The binder covers a stretch of β-strands and adjoining loops on the pilus protein PilZ from Novosphingobium. This surface is rich in arginine and lysine, with nonpolar and acidic side chains scattered among them.

Target sequence: MYAGNPGDRLSGRHEVLLSARCRKSPWKVFDVEIGNLGAGGCSILRSRESFAQGEEVTLRFAHLKPRKARVRWVREGAVGIEFVHALAPATITDLNARYGLSMALPQHPA

Starting minibinder, 84 residues: SIIMILKKIIKIQKKLIKKTKKLVKKNKKNPKIKKILFKILKRQRNILFLLEDLLAEQMPGDDVAFEYDDDDFSYNEINDFLAQ

The two are predicted to dock like this:
């Protein structure tokens, strides 16, 4: 599957990144963009701040309450995030419906 | 109840943030005053985030109607200004 066109509607795709607020400490809060959202975690795909593996953070995105999370891995261009408490299936369904996430199929060799 | 009290405090904190944003807009041509107001705004938002964390700990479920506040003066914009 070699989709590379931003306007490609065959897959029902627009690449969708969610804005999120990240808190590393009481004094360090900043904006990030997240994707690859699932019940157990997400990826930070754009951030002005760096992260370290194992670092604990709080993420707040969409209409959801703040979520405690841990940095699982750091790679070029992406940071893997694991939620301390997984999102319920109903929450994922609601997020997909509200924010069109089901319309933006992930284009990743995961 | 503690949930009701926290909701009231959060509502008040959101109103204070709105007023501080208005003051920033009124003083956009005065960088010294704007810097002070951005420091205040940043602290107010951090307090709001802490209050929301505490409220979230008191409420069951994942889906709490927390509006995403992203309209004026993003965290990145404020942090960039203060780093000058």
């Amino acid at each position: 599957m070699y989709a590379g066109n931003p306007g490609d509607r065959l897959s029902g795709r627009h690449e969708v990144l969610l804005s999120a607020r990240c808190r590393k400490s009481p004094w360090k809060v900043f904006d990030v963009e997240i994707g690859n959202l699932g019940a157990g975690g997400c990826s930070i795909l754009r951030s002005r701040e760096s992260f370290a593996q194992g670092e604990e953070v709080t993420l707040r995105f969409a209409h959801l309450k703040p979520r405690k999370a841990r940095v699982r891995w750091v790679r070029e261009g992406a940071v893997g995030i694991e939620f301390v408490h997984a999102l319920a299936p109903a929450t994922i369904t609601d997020l997909n419906a509200r924010y069109g996430l089901s319309m933006a199929l992930p284009q990743h060799p995961a | 109840s503690i949930i009701m009290i926290l909701k009231k405090i959060i509502k008040i904190q959101k109103k204070l943030i709105k007023k501080t944003k208005k003051l920033v807009k009124k003083n956009k041509k005065n960088p010294k005053i704007k810097k002070i107001l951005f420091k205040i705004l940043k602290r107010q938002r951090n307090i709001l985030f802490l209050l929301e964390d505490l409220l979230a700990e008191q409420m069951p479920g994942d889906d709490v109607a927390f509006e995403y506040d992203d309209d004026d003066f993003s965290y990145n914009e404020i942090n960039d200004f203060l780093a000058q």

The binder meets this surface with helix 2, helix 3 and the loop between them. Each design makes one replacement in the incumbent, the best binder so far, and is ranked against it. Every structure and outcome here comes from computation, with nothing measured in a laboratory.

## Design 1: F66N

Q: What happens when F66N puts a small amide in the binder's loop?

A: The replacement is predicted to be harmless. F66 rests against target R60, K65 and P66, whereas N66 finds no lasting partner. New contacts elsewhere, including a hydrogen bond from the binder's P60 backbone to target K65, may compensate. The start remains the incumbent.

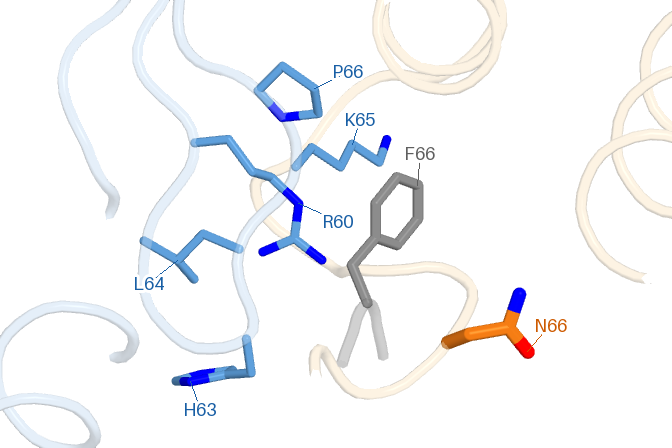
F66N beside target R60, K65 and P66, with the old side chain gray, the new one orange and target residues blue. Dashes in these pictures mark polar contacts in a single prediction; the text goes by what most predictions agree on, which may be fewer bonds.

## Design 2: F49Q

Q: How does F49Q, in helix 2, fare?

A: It ranks about the same and is not kept. F49 lies across target R21, R23, V29, T58, R60 and P66, while glutamine only grazes R21, R23, P26 and V29. A residue with many neighbors is not necessarily indispensable.

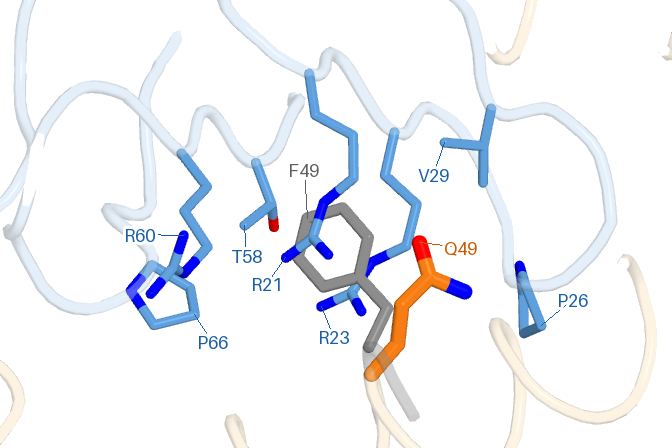
F49Q among target R21, R23, P26, V29 and R60.

## Design 3: F66M

Q: What does the flexible, nonpolar side chain of F66M do for the loop?

A: Predicted affinity hardly moves, so the incumbent stands. The ring's packing gives way to a hydrogen bond from the M66 backbone to target R60. As with asparagine, the position seems to manage without an aromatic group.

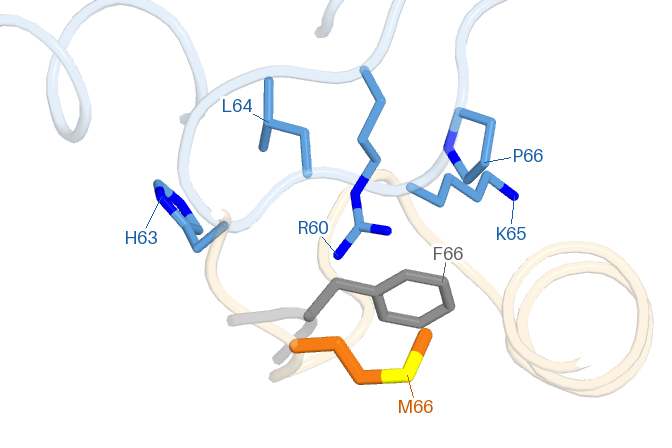
F66M near target R60, K65 and P66.

## Design 4: N76H

Q: How does the calculation judge N76H, in helix 3?

A: It is disfavored, and N76 stays. The asparagine packs against target D31 and R48, and hydrogen bonds tie it to D31 through the backbone of each. The histidine variant cannot be placed reliably, so it is only an inference that a ring fits this arrangement less well than a compact amide.

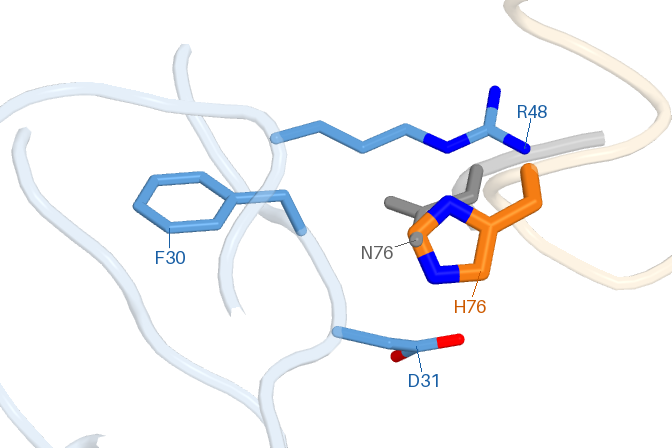
N76H with target F30, D31 and R48.

## Design 5: L50F

Q: What comes of enlarging a nonpolar side chain on helix 2 with L50F?

A: The result is a predicted loss, and leucine is retained. L50 leans on target R23, but F50 holds no stable contact. The rigid ring may be unable to settle where leucine does, and new packing elsewhere, on target V29 and D31, apparently does not make up for it.

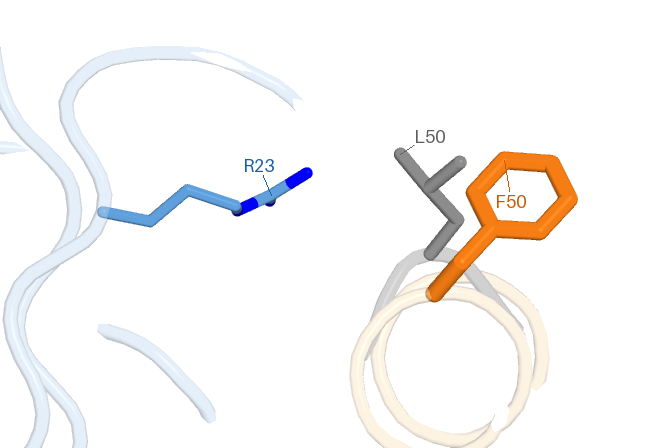
L50F next to target R23.

## Design 6: F49R

Q: What if F49R brings a positive charge to helix 2?

A: The design ranks far worse and is dropped. Its modelled pose is too uncertain to read contacts from, but the original ring sits among target R21, R23 and R60. Charge repulsion is a likely cause, since neutral glutamine is tolerated here.

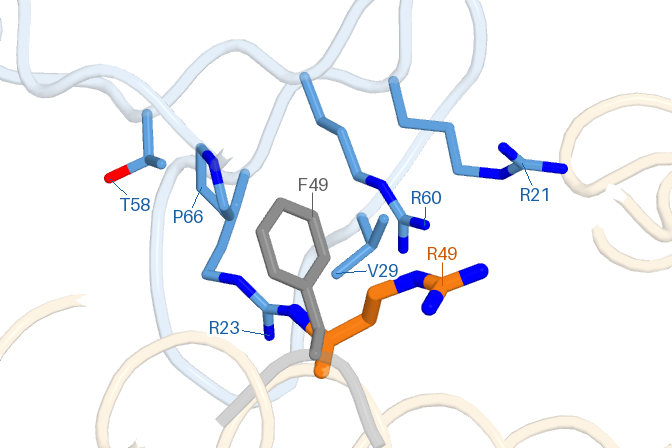
F49R amid target R21, R23, V29 and R60.

## Design 7: F49G

Q: And if F49G removes that side chain altogether?

A: The ranking is essentially unchanged, and F49 stays. Glycine merely brushes target R23, giving up nearly all of the ring's packing. This supports the idea that arginine's penalty comes from what it adds rather than from the missing phenylalanine.

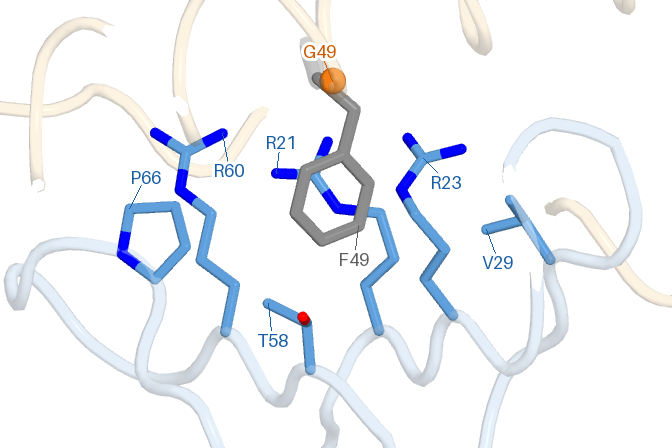
F49G with target R21, R23, V29 and R60.

## Design 8: N46A

Q: What is the effect of N46A, in helix 2?

A: It is predicted to be helpful, and this design becomes the incumbent. N46 only skims target P26, W27 and V29, whereas A46 packs against W27, and binder D53 gains packing on target R23. A methyl group probably suits the tryptophan ring better than a polar amide does, and alanine also tends to stabilize helices.

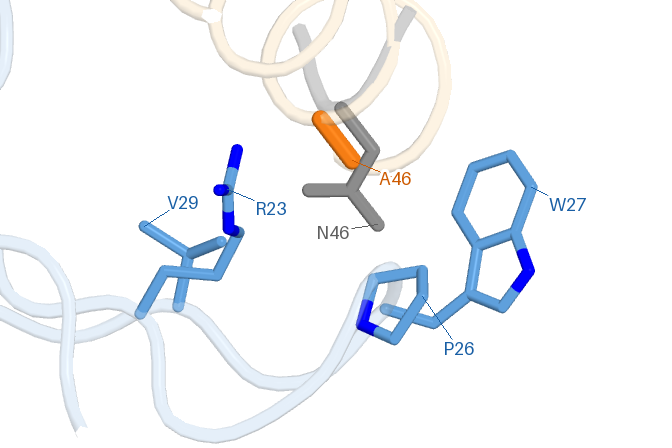
N46A near target R23, P26, W27 and V29.

## Design 9: L50M

Q: One helical turn along, how does L50M compare?

A: It comes out level with the incumbent and is set aside. L50 now touches target P26, and methionine reaches both P26 and W27. Binder D53 loses its packing on target R23, however, which may offset the longer reach.

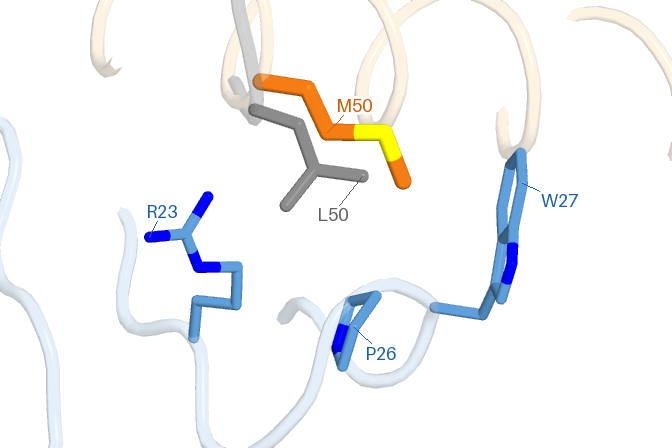
L50M beside target R23, P26 and W27.

## Design 10: D62E

Q: What follows when D62E lengthens an acidic side chain in the loop?

A: The calculation shows no clear preference, so D62 remains. Aspartate forms a salt bridge with target R67, packs against L87 and T91, and hydrogen-bonds to T91 and the A88 backbone. In the variant, these give way to backbone hydrogen bonds from binder E62 and P60 to target K65. The contacts do not explain why the trade costs so little.

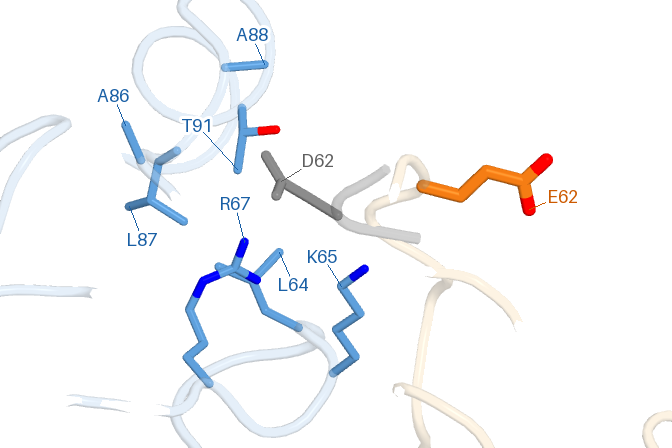
D62E with target K65, R67, L87, A88 and T91.

## Design 11: D53H

Q: Where does D53H, in helix 2, rank?

A: It roughly ties with the incumbent and is not adopted. Aspartate's salt bridge to target R23 disappears, and histidine lies against target T58, P66 and K68 instead. Binder L50 also leaves target P26. The new packing seems to balance what is surrendered.

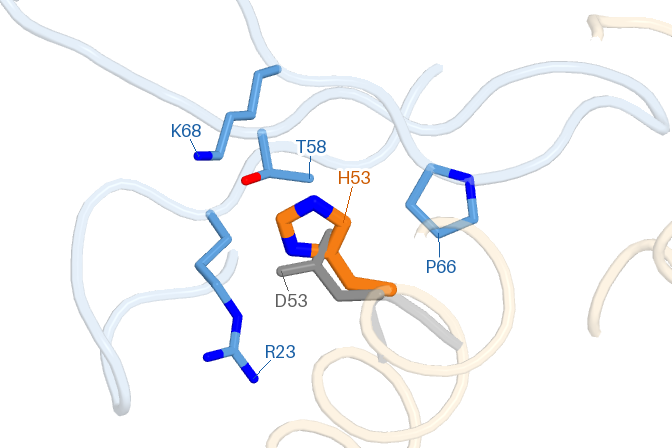
D53H among target R23, T58, P66 and K68.

## Design 12: V64A

Q: What does trimming a loop residue with V64A do?

A: Predicted affinity increases, and V64A joins N46A in the incumbent. Valine packs against target H63, while alanine makes a backbone-to-backbone hydrogen bond with it and nestles against target L64 and K65. The smaller side chain may let the main chains approach each other. Elsewhere, binder E67 meets target H63, and binder E57 loses its salt bridge to target K68.

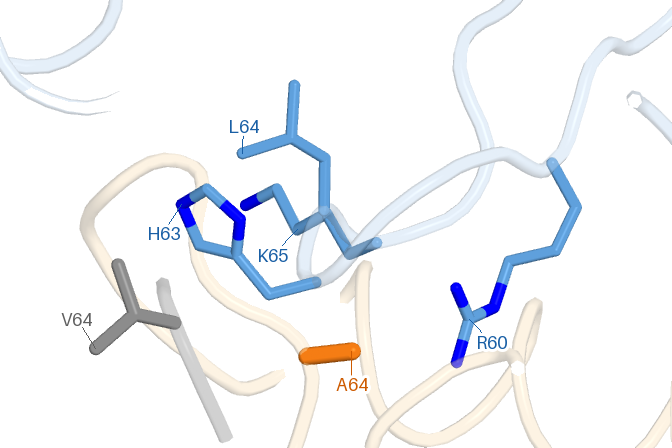
V64A near target H63, L64 and K65, with the old binder laid onto the new pose.

## Design 13: A65E

Q: How does A65E, an added acid at the next loop position, perform?

A: It brings neither a predicted gain nor a loss, and A65 stays. Neither side chain keeps hold of the target. Even beside a basic surface, a negative charge may offer little without a partner.

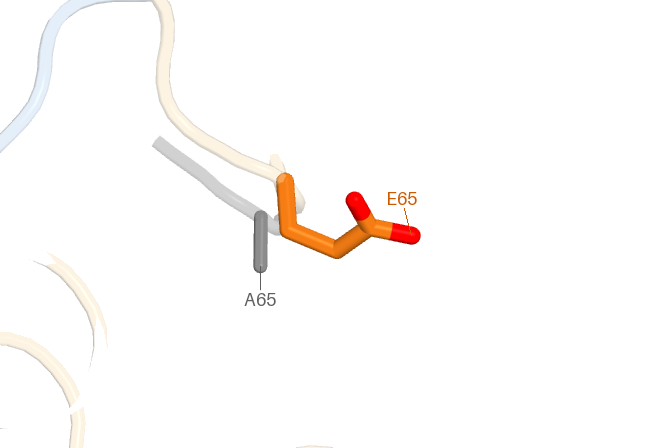
A65E, with no target residue near enough to draw.

## Design 14: L50M

Q: With V64A in place, what does L50M do on helix 2?

A: It is again neutral in the calculation and is not carried forward. Leucine contacts target R23 and P26, and methionine shifts to P26 and W27, while binder A64 slips off target K65. This looks like an even exchange of packing.

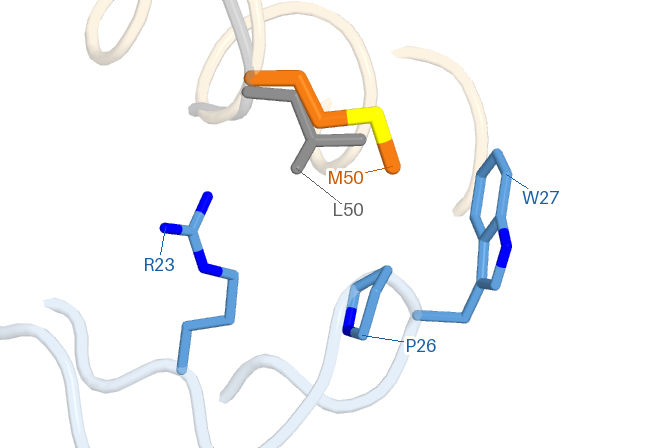
L50M with target R23, P26 and W27.

## Design 15: R45D

Q: What results from the charge reversal R45D, in helix 2?

A: The design ranks about the same, leaving the incumbent in place. R45 sits near the like-charged target R21, and aspartate turns that encounter into a salt bridge. Binder E57 also regains its bridge to target K68. Yet binder A64 loses its hold on target H63, L64 and K65, perhaps cancelling the benefit.

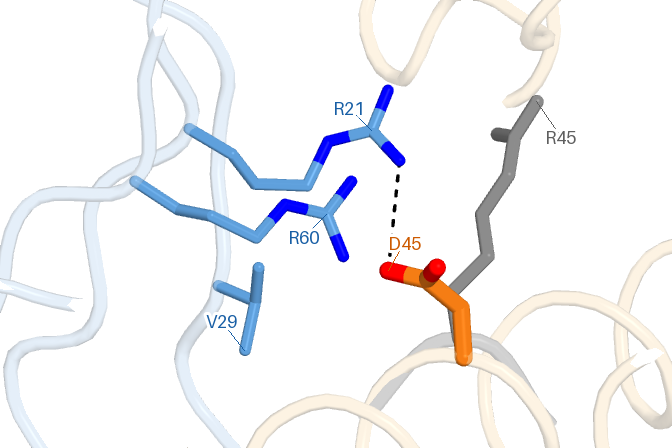
R45D near target R21, V29 and R60.

## Design 16: A64Y

Q: How does the loop respond to an aromatic ring, introduced by A64Y?

A: The replacement is predicted to be harmful, so alanine is kept. Tyrosine preserves the backbone bond with target H63 and the packing on L64 and K65, and even adds R60. Contacts alone do not account for the loss, though alanine outranking both valine and tyrosine suggests that bulk is costly here.

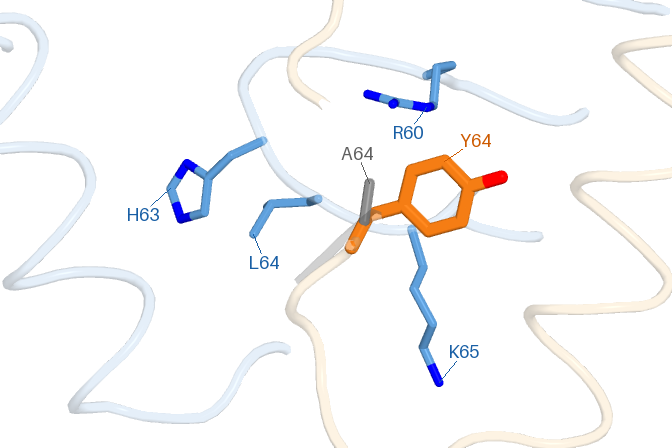
A64Y beside target R60, H63, L64 and K65.

## Design 17: G61Q

Q: What happens when G61Q gives the loop's glycine a side chain?

A: Predicted affinity decreases, and G61 stays. Its backbone hydrogen-bonds to target K65, whereas glutamine has no persistent contact. Despite some new loop contacts, neighboring binder D62 loses its hydrogen bonds to target K65 and A88 and its packing on L87. Glycine probably permits a loop shape that glutamine adopts less readily.

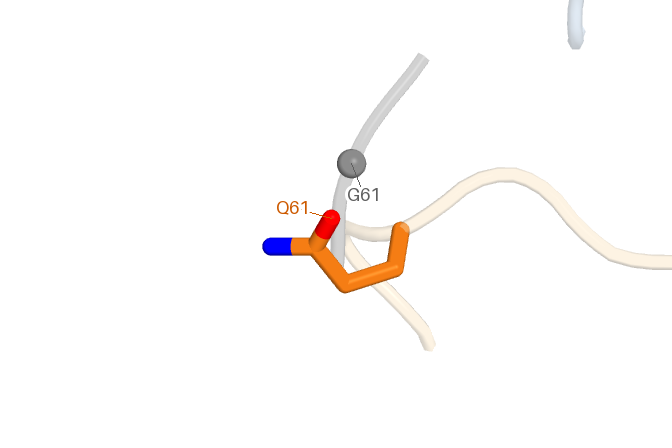
G61Q, with no target residue within drawing range.

## Design 18: D53E

Q: How does D53E, a longer acid on helix 2, fare?

A: It ranks better and becomes the incumbent. Glutamate keeps the salt bridge to target R23, hydrogen-bonds to T58, and packs against T58 and P66. It appears to combine aspartate's charge pairing with part of histidine's packing. Other shifts may matter too: binder D69 gains a salt bridge to target R21, while binder E67 loses one to target R98.

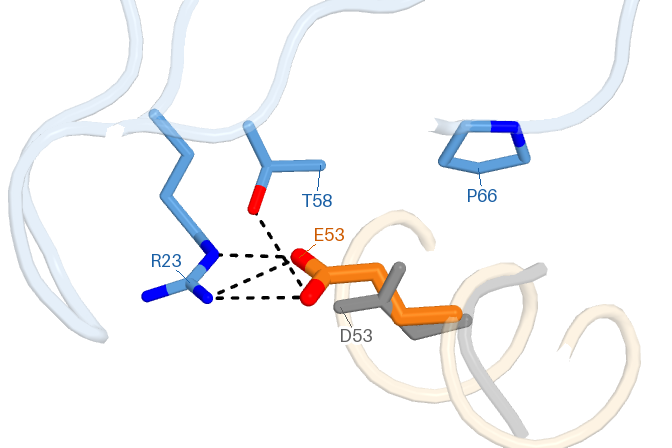
D53E with target R23, T58 and P66.

## What the predictions favor

The best design overall carries N46A, V64A and D53E. It ranks far better than the start, and its interface is predicted with confidence.

Final sequence: SIIMILKKIIKIQKKLIKKTKKLVKKNKKNPKIKKILFKILKRQRAILFLLEELLAEQMPGDDAAFEYDDDDFSYNEINDFLAQ

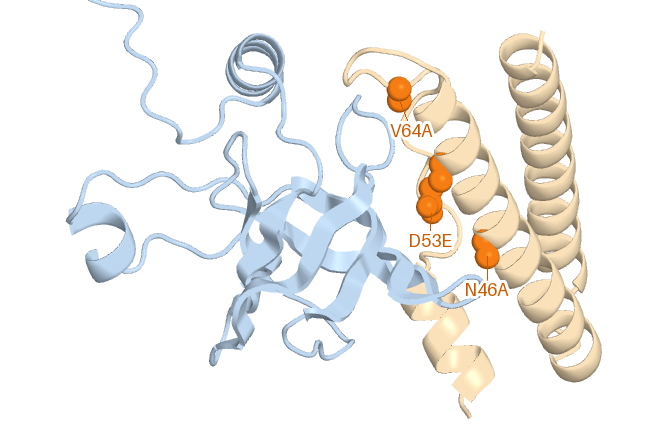
The final complex, with the target pale blue, the binder pale orange and side chains that differ from the start as orange spheres.

Along helix 2, the predictions favor alanine at binder position 46, against target W27, and glutamate at 53, long enough to span target R23 and T58. Position 50 accepts leucine or methionine better than phenylalanine. Binder F49 covers a broad patch, yet glutamine and glycine serve about as well.

In the loop, the calculation prefers glycine at 61 and alanine at 64, small residues whose backbones bond to target K65 and H63. The side chains at binder positions 65 and 66 seem to matter less. On helix 3, asparagine at 76 is favored over histidine opposite target D31, beside the packing of binder Y75, which is never varied.

Binder acids E52, E57, D62, D69 and D80 pair with target R60, K68, R67, R21 and R48, respectively, although no design here shows any of those pairs to be essential. Overall, the predictions favor well-placed acids and a close fit, and they argue against arginine at binder position 49, aromatic rings at 50, 64 and 76, and giving up the glycine at 61.